Student: The target is a DUF5133 domain-containing protein from an unclassified Streptomyces: MLMPRPATLQLLIDRYDQLRALESAGAMTSEERRQLEDSAYTLCVSTGTRNIADALRVASCHCGTSTRQMTTAA

The starting minibinder is: SNAPSEEEETNKRIELIFERFKEGFERMKKRGKASRKDKKRFLRKVEDILENFDDEESAEKILKKVKKLIQ

A model of the two together, with the target as the first chain:
Amino acid sequence: MLMPRPATLQLLIDRYDQLRALESAGAMTSEERRQLEDSAYTLCVSTGTRNIADALRVASCHCGTSTRQMTTAA
Amino acid sequence: SNAPSEEEETNKRIELIFERFKEGFERMKKRGKASRKDKKRFLRKVEDILENFDDEESAEKILKKVKKLIQ
Repeated sequence: MLMPRPATLQLLIDRYDQLRALESAGAMTSEERRQLEDSAYTLCVSTGTRNIADALRVASCHCGTSTRQMTTAA
Repeated sequence: SNAPSEEEETNKRIELIFERFKEGFERMKKRGKASRKDKKRFLRKVEDILENFDDEESAEKILKKVKKLIQ
């Protein structure tokens, strides 16, 4: 299947999550925002998807880490 | 039998991935970033992404399509 190696996909996921955490903290520089956009783009391209939610789902499945835990705590 | 071949599935993946690169290039152009330097930087990003793919032959096909698109 035409896809990045699982280890590469996992690194891409981790990078995206790290950058999103910076955004949520409200302290993102222009360079970090560019890196976030690049990270999301890379995931979408690499998985052949049109949005980051689908990209993350597909990438996680290919890594063999099916962590579809939804936190439903009240 | 006449089930879709592995080659047909790969070709569909090639088109999907190329379309995603094309969409990125189109957005870059809309933002006014269509200089020769911008195109070279975009091409390097494409090359870096494709370097990590598990199928070198298919990655080369996508790269050729992107090179044609930007120049």

Tutor: All structures and effects here come from comparing computational predictions, not from measurements.

Student: The first candidate carries F21→Y and E23→V. In the binder's first helix, F21 touches target Y41 and V45, while E23 forms a salt bridge with target R50. What happens?

Tutor: The predicted effect is strongly negative. Y21 keeps target V45 but loses Y41, and V23 has no lasting contact. Either the added hydroxyl or the lost charge pair could be responsible.

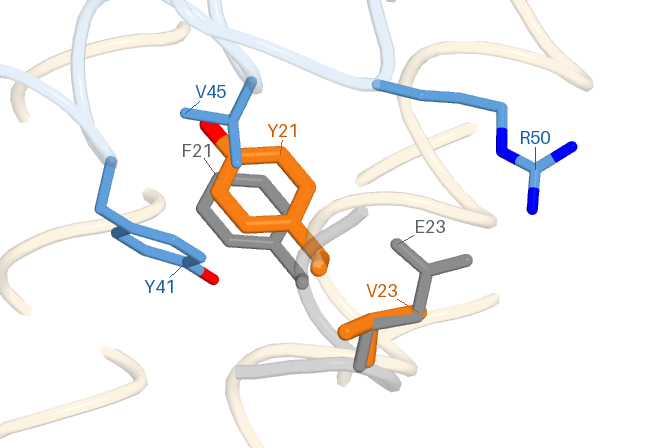
F21→Y and E23→V near target Y41, V45 and R50, with old side chains gray, new ones orange and target residues blue. Throughout, dashed lines are the polar contacts of just the one model drawn; the description keeps to bonds found in a majority of the models.

Student: What about R13→M? This first-helix arginine rests on target L2 and hydrogen-bonds to the backbone of L2 and T47.

Tutor: The modelled interface improves, making this the template. M13 lies against target M1 and L2, and binder D54 trades its backbone bond with target M3 for a salt bridge with R5. Methionine probably suits those nonpolar neighbours better than a charged group.

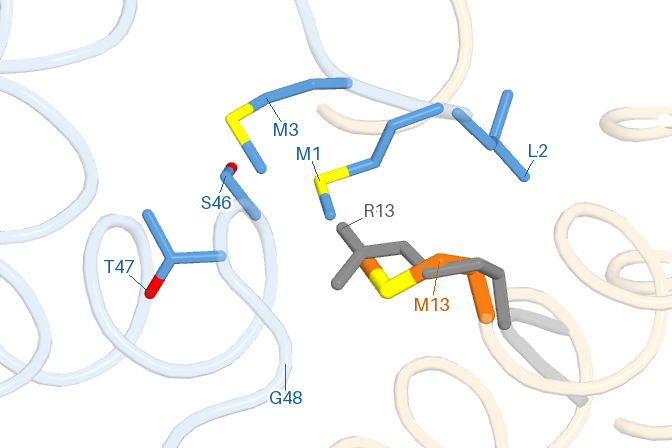
R13→M near target M1, L2 and T47.

Student: And I17→L with D54→L? I17 touches target L2, and D54, in the binder's loop, has that salt bridge.

Tutor: Binding is far less likely, by the model, which finds no reliable placement. Leucine cannot pair with target R5, though the altered shape at binder position 17 may also matter.

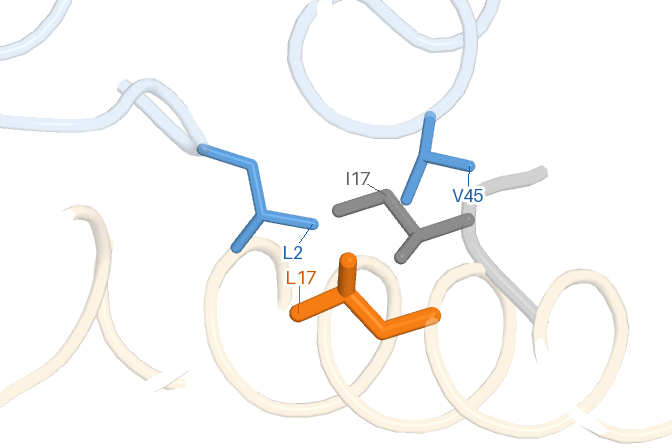
I17→L near target L2 and V45.

Student: How do E23→P and F53→A fare? E23 pairs with target R50, and loop residue F53 nestles among target L2, M3, P4 and S46.

Tutor: They are expected to reduce affinity sharply, and the binding mode becomes uncertain. Proline may distort the helix, while alanine gives up a broad aromatic surface.

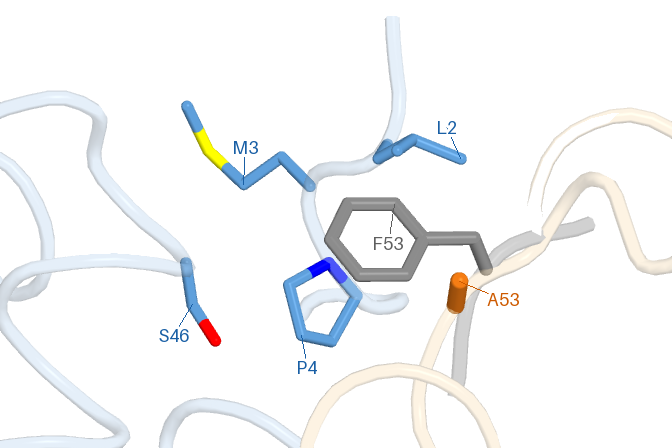
F53→A near target L2, M3, P4 and S46.

Student: Next are L16→Q and N52→H. L16 grazes target G48; N52, ending the second helix, touches target P4 and T8 and bonds backbone to backbone with R5.

Tutor: The predicted effect is negative. Q16 stays marginal, and H52 keeps target R5 and T8 but loses P4. The ring may fit poorly, although the two mutations aren't separated.

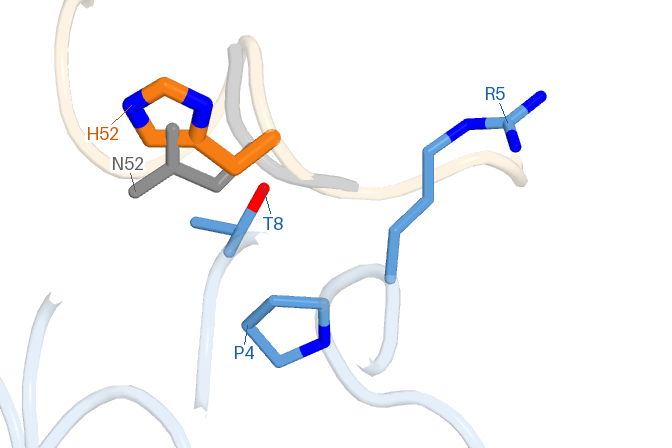
N52→H near target P4, R5 and T8.

Student: What of F21→E and I49→V? F21 covers target Y41 and V45, and I49, in the second helix, meets target T42.

Tutor: This is expected to be a much weaker binder, with no dependable docking. A charge beside nonpolar target residues and a shorter side chain at 49 could both undermine packing.

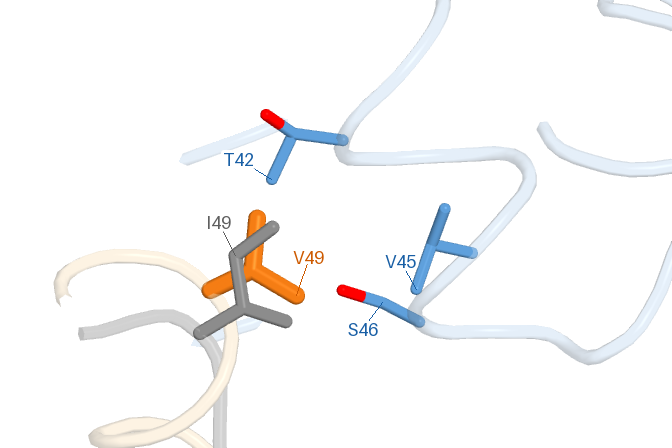
I49→V near target T42, V45 and S46.

Student: And E51→D with I62→T? E51 only brushes target R5, as third-helix I62 does target L2.

Tutor: The modelled interface deteriorates. Both positions remain peripheral, but binder K45 loses target Y41 and binder N52 loses target P4, suggesting an indirect effect.

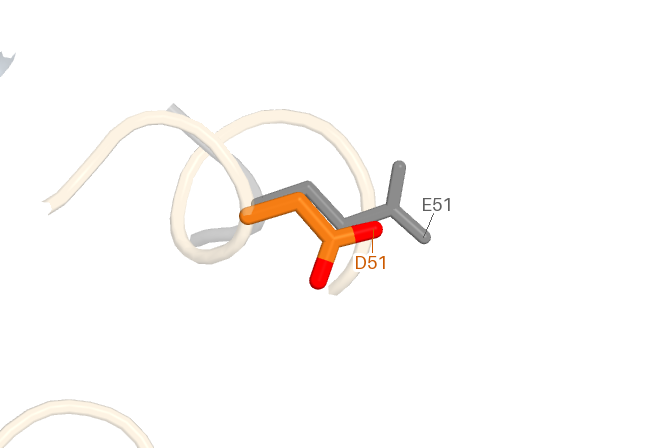
E51→D, with no target residue near enough to draw.

Student: What about E9→M and N52→G? E9 has no regular target partner, while N52 touches target P4, R5 and T8.

Tutor: The pair is expected to enhance affinity, and both join the template. M9 has no regular partner either; G52 gives up the packing but keeps the backbone bond to target R5. Glycine's flexibility may ease that pairing, but M9 could contribute too.

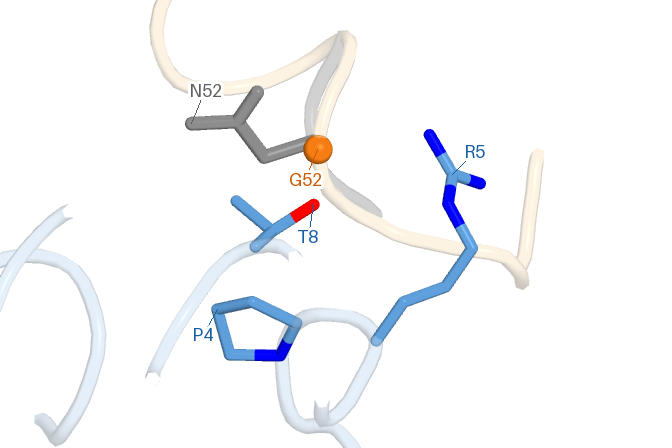
N52→G near target P4, R5 and T8.

Student: Then come I49→N and G52→E, changing the residues that meet target T42 and the backbone of target R5.

Tutor: The predicted effect is heavily negative. N49 merely skims the target, E52 touches target T8 but loses the backbone bond, and binder K45 loses its salt bridge to target D38. Poorer hydrophobic packing and broken pairing are both plausible causes.

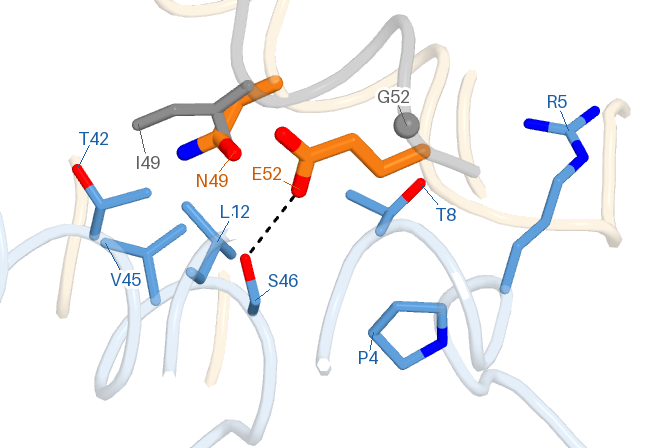
I49→N and G52→E near target R5, T8, T42 and V45.

Student: What does I62→K do alone? The isoleucine hardly reaches target L2.

Tutor: The modelled interface deteriorates badly. Some contacts appear, including K62 against target L2, but binder M13 and D55 lose that leucine. Lysine may disturb the binder's own helix packing and shift its grip.

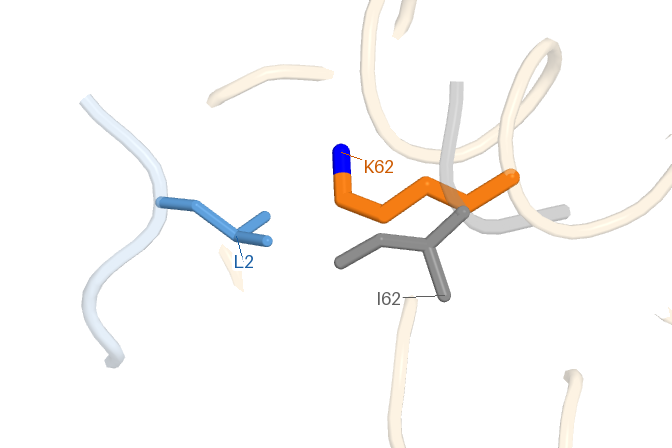
I62→K near target L2.

Student: How about R20→I with Q71→N? First-helix R20 touches target V45 and the like-charged R50, with a backbone hydrogen bond to Y41. Terminal Q71 has no stable contact.

Tutor: By the model, this candidate is less likely to bind. I20 keeps target Y41 and V45 and exchanges R50 for G48 and T49, while N71 stays free. Removing repulsion ought to help, so the contacts don't explain this.

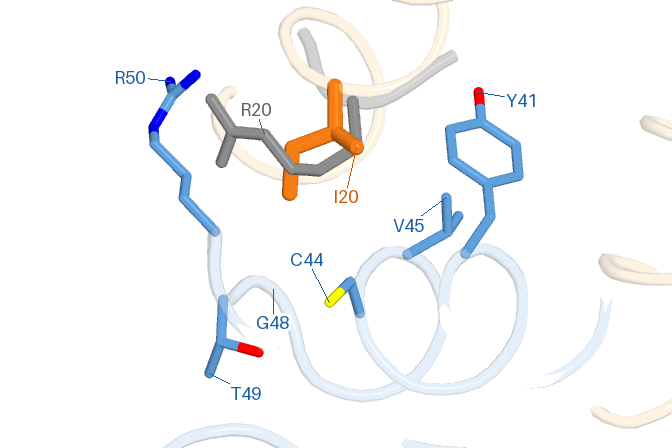
R20→I near target V45, G48, T49 and R50.

Student: And R20→H alone, from those same contacts?

Tutor: It is expected to reduce affinity. H20 lies against target C44 and V45 and bonds to the T49 backbone. Both replacements lose contact with target R50, so arginine's reach may outweigh the repulsion.

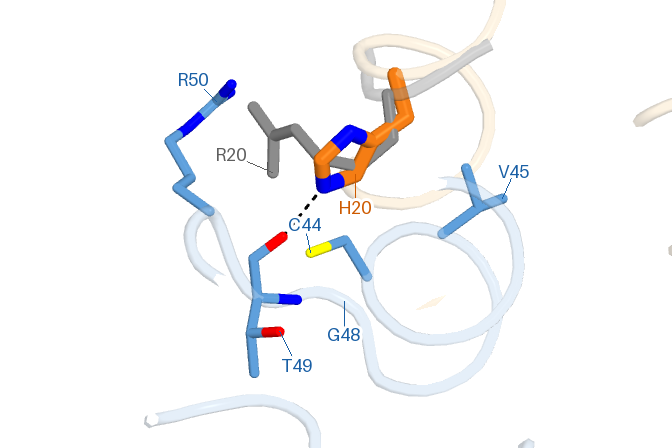
R20→H near target C44, V45, T49 and R50.

Student: What about K45→R and D55→H? Second-helix K45 pairs with target D38 and touches Y41; loop residue D55 touches target L2.

Tutor: A weaker binder is expected. Those contacts all survive and others appear, leaving the cause unclear.

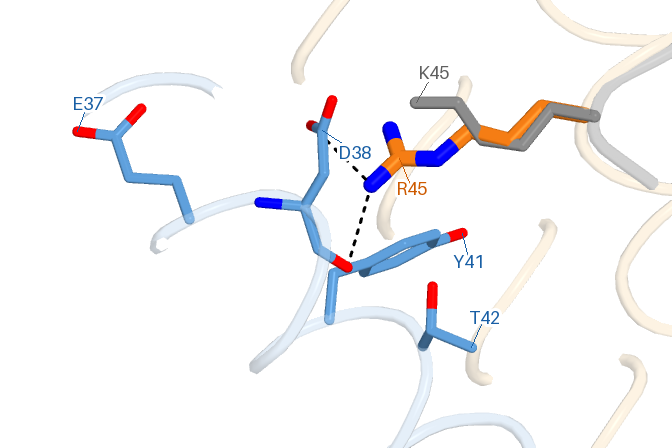
K45→R near target D38 and Y41.

Student: And R41→W, at a second-helix position with no persistent target contact?

Tutor: The predicted effect is about neutral. Tryptophan finds no partner either, which is probably why its bulk matters little.

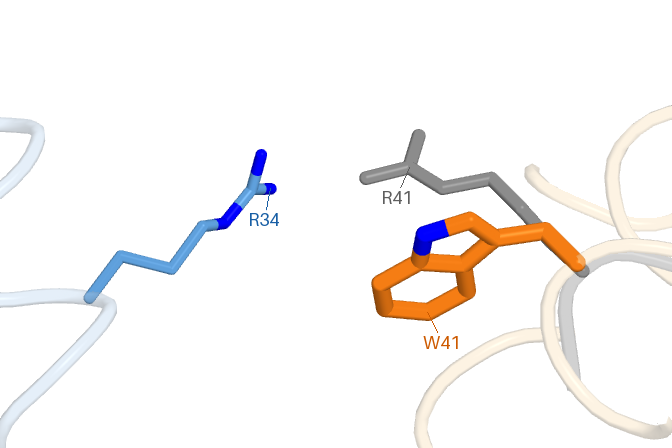
R41→W near target R34.

Student: How do G52→N and I62→V fare? G52 bonds to the backbone of target R5, and I62 grazes target L2.

Tutor: The modelled interface deteriorates. N52 keeps the bond and regains target T8, V62 stays marginal, and binder D55 loses target L2. This fits a preference for glycine, but every candidate altering I62 also suffers.

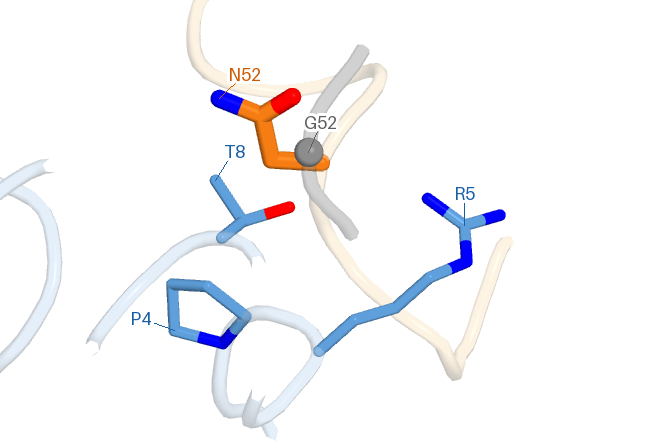
G52→N near target P4, R5 and T8.

Student: What of F21→L and D54→N? F21 now rests on target V45, and D54 forms the salt bridge with target R5.

Tutor: The predicted effect is positive, so both enter the template. L21 keeps target V45 and adds a backbone hydrogen bond to Y41. N54 gives up the salt bridge, lies against target M3 and hydrogen-bonds to the backbone of M1 and M3. Those bonds may anchor the loop better, though leucine could share the credit.

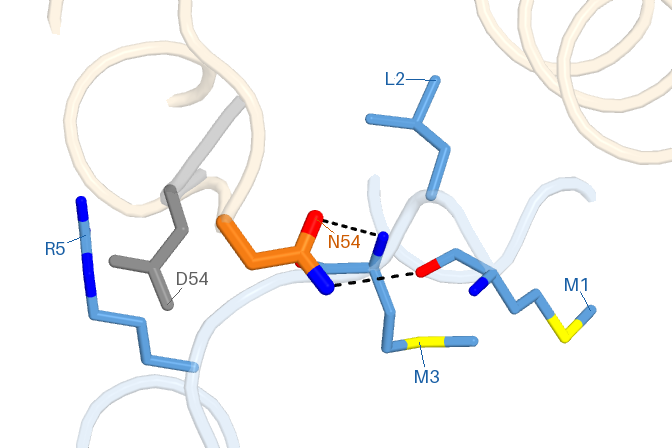
D54→N near target M1, M3 and R5.

Student: And L21→M with N54→L, where L21 meets target Y41 and V45, and N54 holds target M1 and M3?

Tutor: Affinity is expected to fall steeply. M21 keeps only target V45, and L54 rests on target R5 without the hydrogen bonds. Both candidates with L54 fare badly, suggesting a need for polarity there, though neither isolates it.

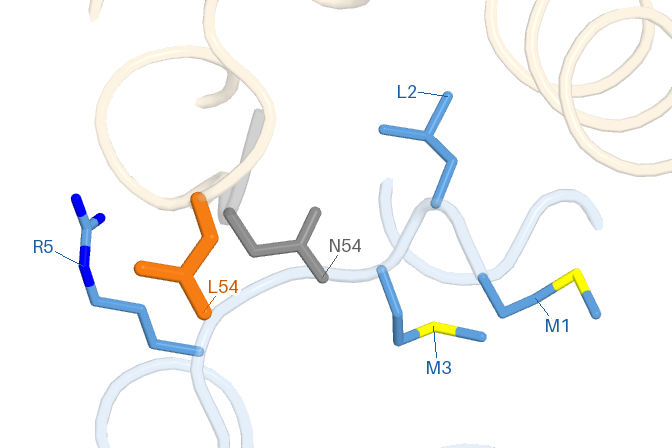
N54→L near target M1, M3 and R5.

Student: Which design comes out best overall?

Tutor: The template carrying E9→M, R13→M, F21→L, N52→G and D54→N, which has a confidently modelled interface and is expected to be a far stronger binder than the start: SNAPSEEEMTNKMIELIFERLKEGFERMKKRGKASRKDKKRFLRKVEDILEGFNDEESAEKILKKVKKLIQ

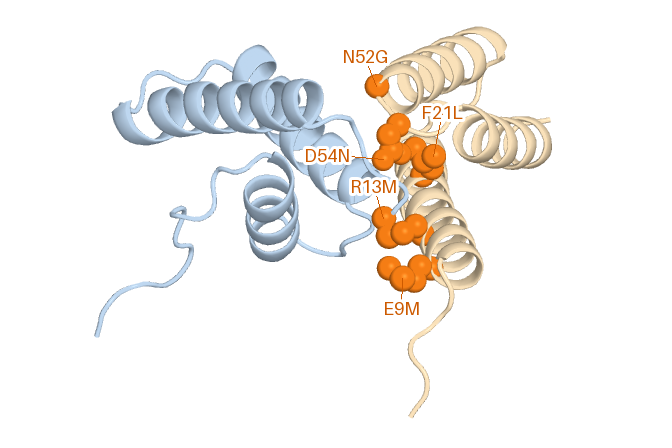
The final complex, with the target pale blue, the binder pale orange and the changed side chains as orange spheres.

Student: So what does this target want from a binder?

Tutor: The predictions favor nonpolar side chains around target L2, supplied by M13, I17 and aromatic F53, with only methionine's benefit shown in isolation. They also favor hydrogen bonds along the target's backbone at M1, M3 and R5, apparently best made by a small G52 and a polar N54. Against the target's helix, they favor hydrophobic L21 and I49 near target V45 and T42, a long R20 reaching target R50, and K45 paired with target D38.

They disfavor lysine at binder position 62 and histidine at 20. With less certainty, since the mutations come in pairs, they also argue against polar groups at 21 or 49, larger residues at 52, alanine at 53, leucine at 54 and proline within the first helix.